Designing a nanobody against a DsrE family protein

The target, a DsrE family protein: MEMKKTVFYIITGEMDRARMALMVARRSAEFKRFQDVKVILQGPSEKLLLDENPEIKDNIDFLIKNHNIDSACKFIAEQMNISDPIIKRGVELKPGGERLAALVNDDYVPLVF

The starting nanobody, numbered sequentially along its chain: QVQLVESGGGSVQAGGSLRLSCAASGSLSGIEAQGWYRQAPGKQRELVAAIEVGDGINYADFVKGRFTISRDNAKNTVYLQMNSLKPEDTAVYYCKADVDEFGRSFFFRDYWGQGTQVTVSS

Predicted starting complex, target first:
């Protein structure tokens, strides 16, 4: 069976939707539901990368540790003044649209949240 | 609220077999997934096999058909049949249950067993 690669493209400003998308991405990666799982954060939900709530942080820590987070949007991180903390977490800051295109061109199926 | 007890670990020669069991008790209605993980000294804990509530089964790449996860709902027990064991399979094996205790759907609580040692000698 040939499993698909997927990218969770999270652009929503609705925090509960973003939290759910991150949980689904974490479980998908942990349980190997796909050949690969990537996450791109491009929107207000990027601040969840810095959330200290253990429930949210646990999902984020897993995704970072296992290299599932491709990037967060550089422009938005700069506007929100959170660039340095995001980099310290080990997450790259890149133009989200360019990263999405690169992954889709590499046969990742985009899931948009 | 969920207790998990592993059994079936031990020492075997390379090429041998072991069957691990994970008996679950407590409030079982919220279980969304159960799985086996392993941790060798100084290494990160890693997934071996998982079985989800919808009967989706997934294995880590290193398993390569050697292990089989199964579930006996009548006994509330998850098994890991391990065949063709190699020295690199030596680790403590843990069972885990993911439980949606609060109906929040974006967060599940993890319950872990105590671990059972598997040692494979060459």
């Amino acid at each position: 069976m040939e499993m698909k690669k997927t990218v969770f493209y999270i652009i929503t400003g609705e925090m509960d939707r973003a939290r759910m998308a991150l949980m689904v991405a974490r479980r998908s990666a942990e349980f190997k539901r796909f050949q690969d799982v990537k996450v791109i954060l491009q929107g207000p939900s990027e601040k969840l990368l810095l959330d200290e709530n253990p429930e949210i942080k646990d999902n984020i820590d897993f995704l970072i540790k296992n290299h599932n987070i491709d990037s967060a949007c550089k422009f938005i991180a700069e506007q929100m003044n959170i660039s340095d903390p995001i980099i310290k977490r080990g997450v790259e800051l890149k133009p989200g649209g360019e990263r999405l295109a690169a992954l889709v061109n590499d046969d990742y199926v985009p899931l948009v949240f | 609220q969920v207790q998990l007890v592993e059994s079936g670990g031990g020492s075997v020669q390379a090429g041998g077999s072991l069957r691990l069991s994970c008996a679950a008790s407590g409030s079982l209605s919220g279980i969304e997934a159960q799985g086996w993980y392993r941790q060798a000294p100084g290494k990160q804990r890693e997934l071996v096999a998982a079985i989800e509530v919808g009967d989706g089964i997934n294995y880590a790449d290193f398993v390569k058909g050697r292990f089989t996860i199964s579930r006996d709902n009548a006994k509330n027990t998850v098994y890991l049949q391990m065949n063709s064991l190699k020295p690199e399979d030596t680790a403590v094996y843990y069972c885990k249950a993911d439980v949606d205790e609060f109906g929040r759907s974006f967060f599940f609580r993890d319950y872990w067993g105590q671990g059972t040692q598997v040692t494979v000698s060459s």

Nothing here is measured: all structures and outcomes are computer predictions.

Trial 1. What happens with F107V+F108L in the binder's CDR3? Result: predicted binding is weaker. F107 originally lies against target E55, and F108 against target R27. Smaller side chains may cover these poorly, but the model cannot place the variant reliably. The start remains the best design so far.

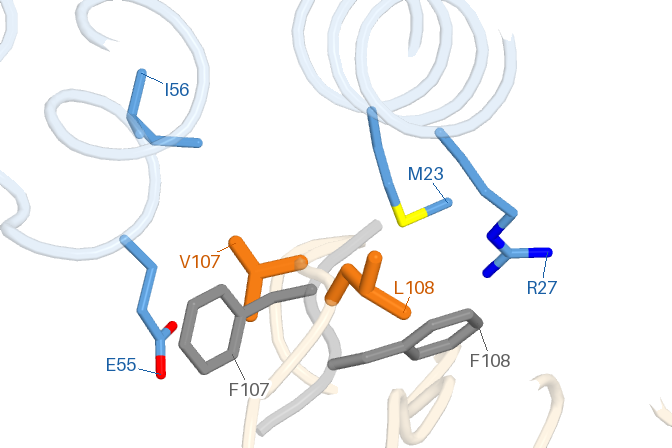
F107V+F108L near target M23, R27, E55 and I56, with old side chains gray, new ones orange and target residues blue. Throughout, dashed lines are the polar contacts of just the one model drawn; the text counts only contacts that most of the models share.

Trial 2. What about G56R in CDR2 with S105H+F108E in CDR3? Result: the prediction is essentially unchanged, and the swaps are dropped. R56 hydrogen-bonds to the backbone of target F31 and K32, E108 forms salt bridges with target R26 and R27, and H105 only grazes target D16. Perhaps offsetting the gains, the binder shifts, parting its L47 from target F31 and K32 and its R104 from target E55.

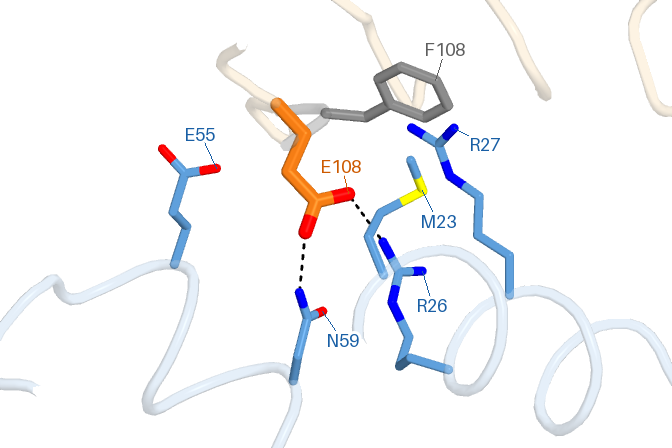
F108E with target M23, R26, R27, E55 and N59.

Trial 3. How does N58Y+E101D+F108E, spanning CDR2 and CDR3, fare? Result: it comes out behind in the prediction and is discarded. Binder N58 only brushes target F31 and K32, E101 has no steady partner, and F108 rests on target R27. The variant's placement is too uncertain for contacts to explain the decline.

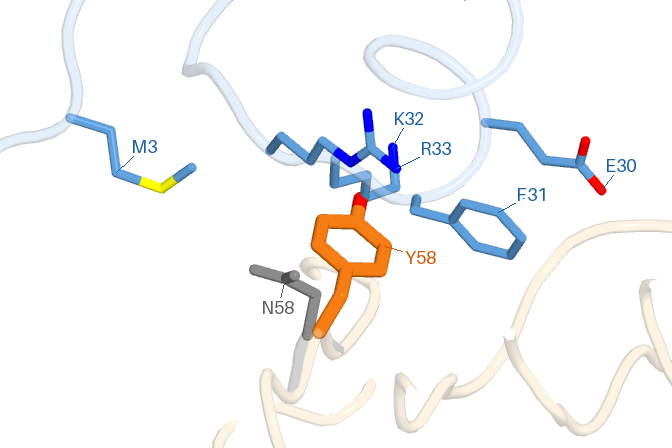
N58Y, overlaid on the earlier pose, near target E30, F31, K32 and R33.

Trial 4. Suppose G56R is paired with D110N in CDR3? Result: the modelled interface improves, making this the best design so far. Where glycine made no steady contact, R56 again reaches the backbone of target F31 and K32 and leans on R33. N110 removes a negative charge near target D58, and its backbone hydrogen-bonds to target E55. As the binder shifts, its D100 gains a salt bridge with target R27. Added hydrogen bonds and reduced repulsion may both contribute.

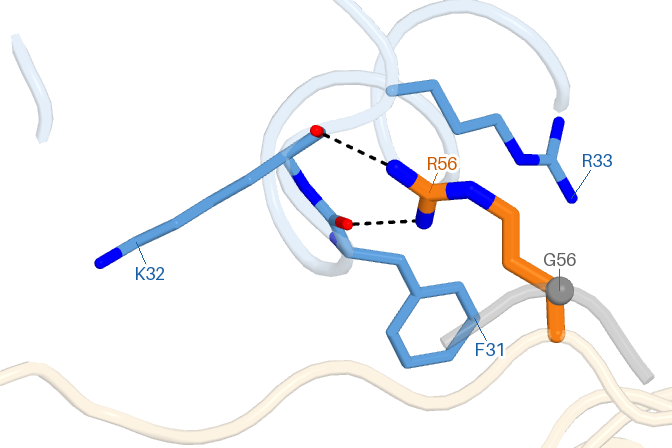
G56R with target F31, K32 and R33.

Trial 5. What does I57T+N58Y do in CDR2? Result: the pair is predicted to be harmful and is dropped. Binder position 57 has no steady partner either way. N58 touches target F31 and K32, whereas Y58 keeps only K32, and binder E32 stops resting against target R27. This thinner contact may explain the setback.

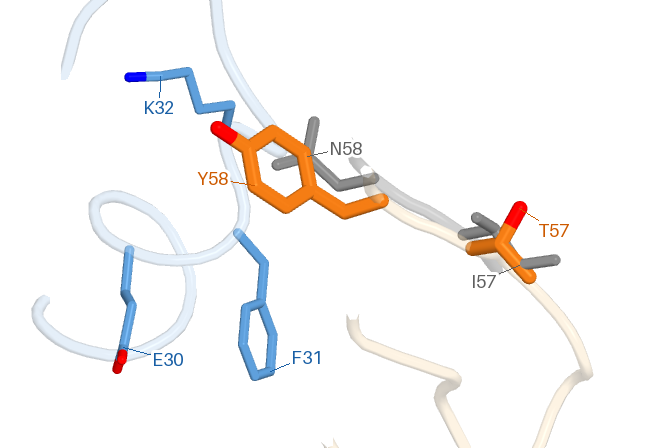
I57T+N58Y near target E30, F31 and K32.

Trial 6. And D98T+F107S in CDR3? Result: predicted binding is much weaker, so neither stays. Threonine cannot reproduce the salt bridge from binder D98 to target R27, while F107 by now only skims target N53. The lost charge is a plausible cause, though the variant has no dependable pose.

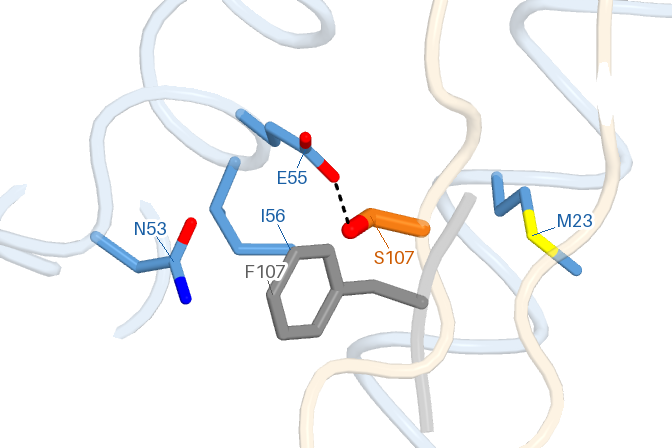
F107S near target M23, N53, E55 and I56.

Trial 7. Where does N58R+F108W lead? Result: the modelled interface deteriorates sharply, and the pair is discarded. Binder N58 sits against target F31 and K32, and F108 now against target M23. Arginine might be repelled by the lysine and tryptophan might crowd the helix, but no reliable pose emerges to show either.

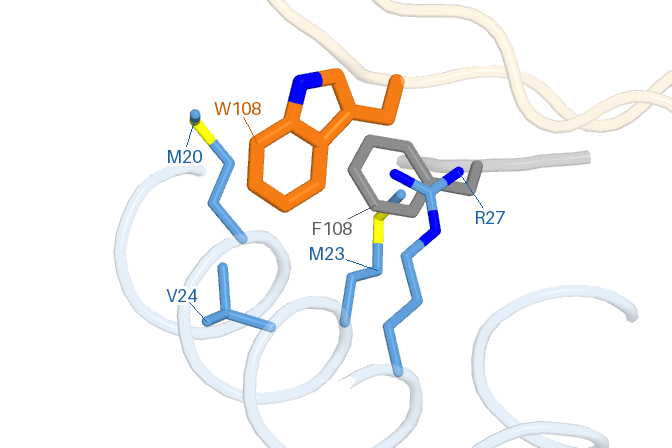
F108W near target M20, M23, V24 and R27.

Trial 8. What follows from A50H in CDR2 with F106N+F108L? Result: the variant falls far behind in the prediction and is dropped. Binder A50, F106 and F108 touch target F31, D16 and M23, respectively. Histidine adds polar bulk by the target's ring while CDR3 loses aromatic surface. With the placement uncertain, any of these could matter.

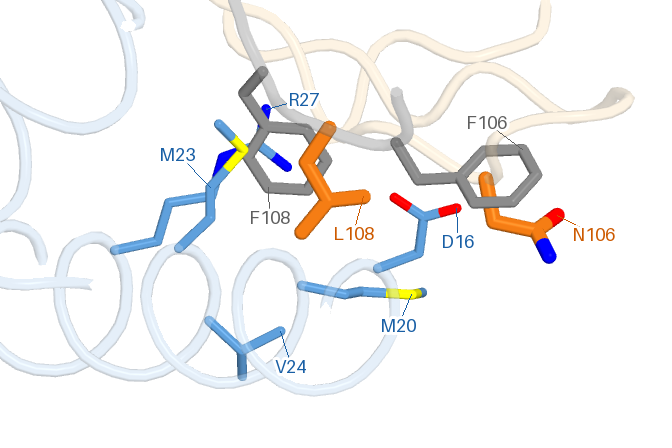
F106N+F108L near target D16, M20, M23, V24 and R27.

Trial 9. How about S105N+R109T in CDR3? Result: predicted binding is weaker, and the swaps are not kept. Binder position 105 loses its faint touch on target D16 and R19. R109 lies along target E55, which the short, neutral threonine scarcely reaches. The salt bridge from binder D100 to target R27 also goes, and these losses seemingly outweigh binder F102 settling onto target M20.

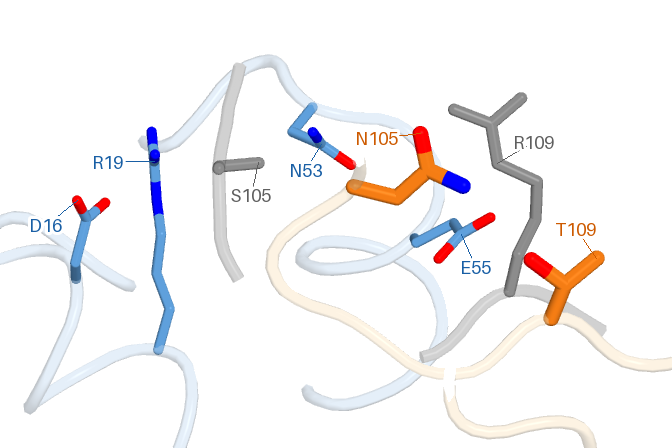
S105N+R109T near target D16, R19, N53 and E55.

Trial 10. What is the effect of R56K+D98S+F106I? Result: the set is predicted to be very harmful and is dropped. Lysine offers fewer hydrogen-bond donors to the backbone of target F31 and K32, serine has no charge for target R27, and isoleucine replaces the ring beside target D16. The model finds no trustworthy placement, so the cause stays open.

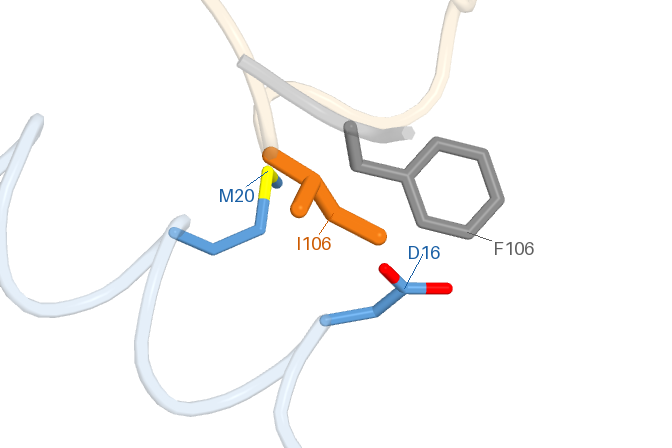
F106I, overlaid on the earlier pose, near target D16 and M20.

Trial 11. What if A33V in CDR1 joins D100V+F108E? Result: the variant comes out ahead in the prediction and becomes the best design so far. V33 extends alanine's contact with target F31 to R27. V100 trades a salt bridge with target R27 for nonpolar contact with M23. E108 still touches target M23 and adds a hydrogen bond to N59, while binder F106 also reaches M23. Fuller burial of that methionine may help, though no swap is tested alone.

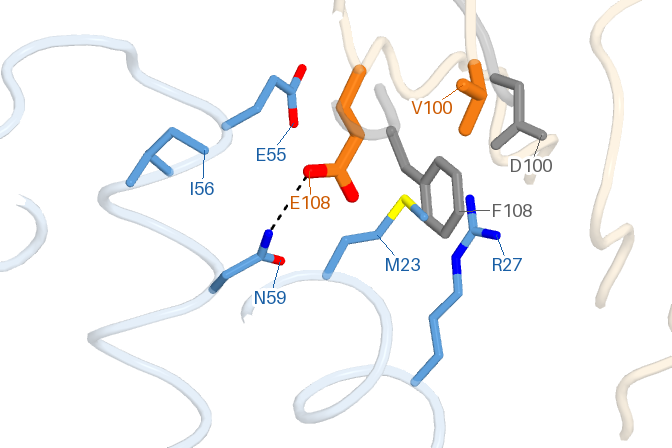
D100V+F108E with target M23, R27, E55, I56 and N59.

Trial 12. How does the complex respond to R56N+F106S? Result: predicted binding is far weaker, so both are dropped. N56 touches target F31 but lacks arginine's hydrogen bonds to the target backbone. F106 spans target D16, R19, M20 and M23, whereas S106 ends up against target I56. The binder moves, and its framework Y37 and Q44 lose hydrogen bonds to target E30 and K65. The replaced residues probably help anchor the pose.

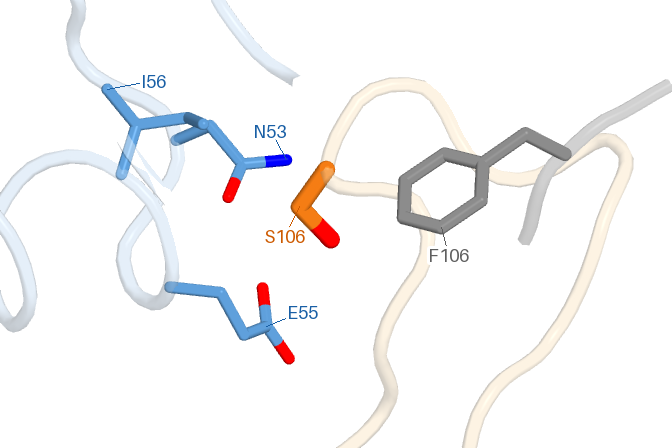
F106S near target N53, E55 and I56, with the old binder overlaid on the new pose.

Trial 13. What comes of D98S+E108T? Result: the modelled interface deteriorates badly, and the pair is discarded. Binder D98 pairs with target R27, while E108 contacts target M23 and N59. Removing both acids beside an arginine-rich helix may be costly, although the variant's pose is too doubtful to confirm this.

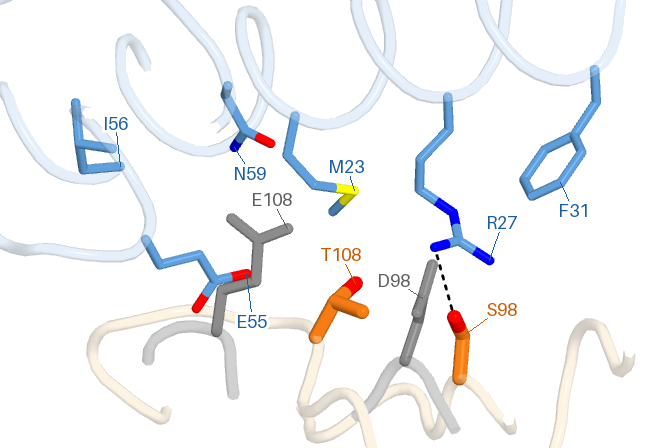
D98S+E108T near target M23, R27, F31, E55, I56 and N59.

Trial 14. What does V33T+N58R bring? Result: it lands far behind in the prediction and is dropped. T33, similar in shape to valine but polar, keeps target F31 and loses R27. R58 keeps target F31 and reaches K32, but puts positive charge beside that lysine. Repulsion would also fit trial 7, though arginine has a companion swap both times.

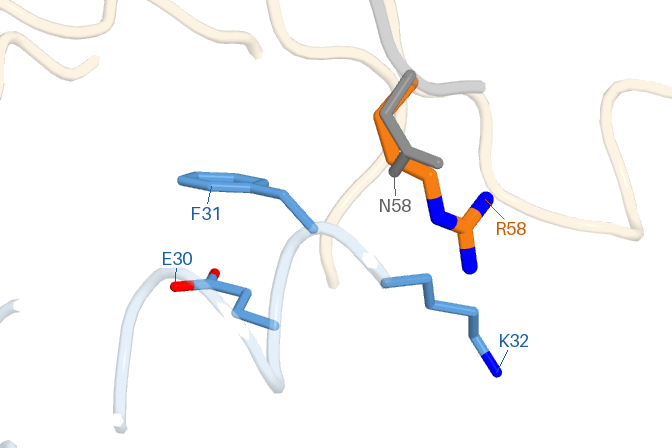
N58R with target E30, F31 and K32.

Trial 15. And N58V+F106Y+E108N? Result: these swaps are predicted to be harmful and are left behind. V58 adds contact with target K32, but Y106 only grazes target D16, R19 and M20, suggesting that its hydroxyl fits poorly. N108 touches target M23 and R27 without glutamate's hydrogen bond to N59, and binder N110 loses a hydrogen bond to target E55.

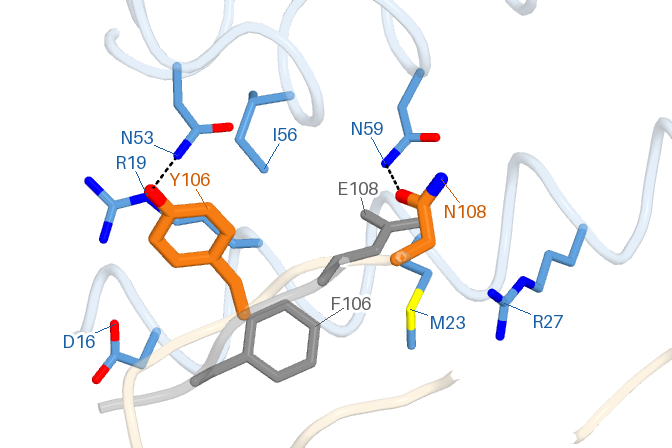
F106Y+E108N near target D16, R19, M23, R27, N53, I56 and N59.

Trial 16. What happens with V99I+E108I in CDR3? Result: predicted binding is much weaker, and neither is kept. Binder position 99 loses its slight touch on target R27. I108 lies against target M23 and R27, but its side chain cannot hydrogen-bond to N59. Binder V100 and F106 also leave target M23 and R19, respectively, suggesting a less well seated loop.

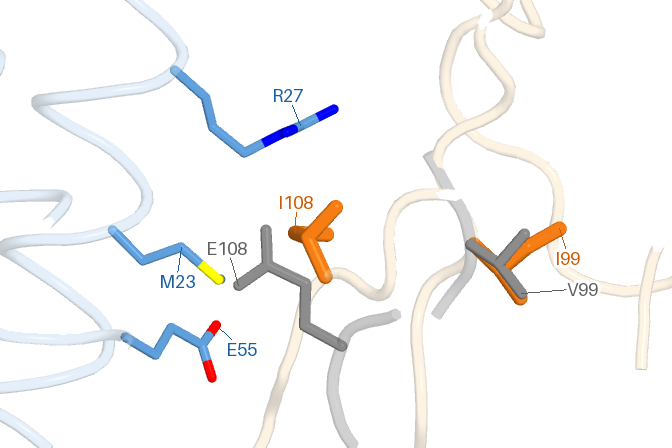
V99I+E108I near target M23, R27 and E55, with the old binder overlaid on the new pose.

Trial 17. How does N58Y+D98E fare? Result: the modelled interface improves, giving a new best design so far. Y58 covers target K32 as well as F31. The longer E98 forms salt bridges with target R26 and R27, where aspartate reached only R27, though it sits near negative E30. Binder E108 also pairs with target R26. Since N58Y accompanies setbacks in trials 3 and 5, the gain may owe more to E98 or to the combination.

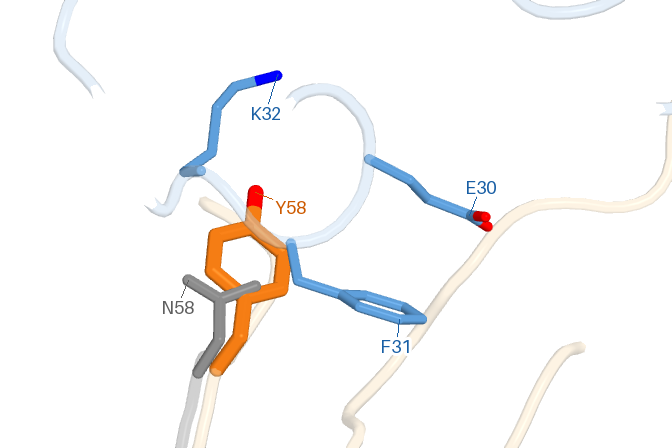
N58Y with target E30, F31 and K32.

Trial 18. What about V33E+V100I? Result: the modelled interface deteriorates markedly, and both are dropped. E33 keeps contact with target R27 and F31 and adds salt bridges to R27 and R33, while I100 touches target M23 as valine does. The contacts do not explain this outcome, although burying a charge beside target F31 could be costly.

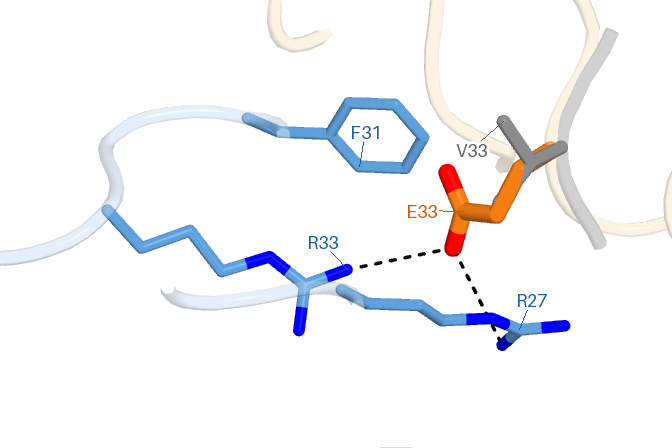
V33E with target R27, F31 and R33.

The best design overall comes from trial 17. It carries A33V+G56R+N58Y+D98E+D100V+F108E+D110N and is far ahead of the start in the prediction.

Its sequence: QVQLVESGGGSVQAGGSLRLSCAASGSLSGIEVQGWYRQAPGKQRELVAAIEVGDRIYYADFVKGRFTISRDNAKNTVYLQMNSLKPEDTAVYYCKAEVVEFGRSFFERNYWGQGTQVTVSS

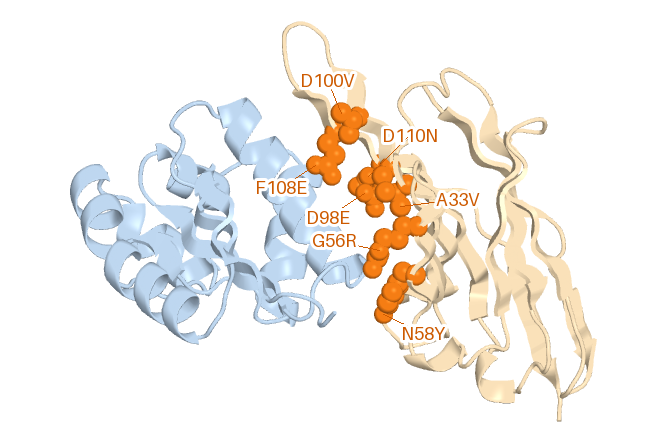
The final complex, with the target pale blue, the binder pale orange and side chains that differ from the start as orange spheres.

What does this target want from a binder? Every trial combines swaps, so individual preferences are inferences. The predictions favor acids at binder 98 and 108, facing the target's arginine-rich helix: E98 pairs with R26 and R27, and E108 with R26 while also hydrogen-bonding to N59. They favor nonpolar cover for target M20 and M23 from binder V100, F102 and F106. Around target F31, they favor binder V33, L47, A50 and, in this setting, Y58, with R56 bonding to the target backbone. Neutral N110 sits against target E55, while binder Y37 and E52 hold target E30 and R33.

The predictions argue against replacing F106 or R56, removing the acid at binder 98 or 108, and placing arginine at binder 58 or a polar side chain at binder 33. Extra salt bridges alone do not guarantee stronger predicted binding.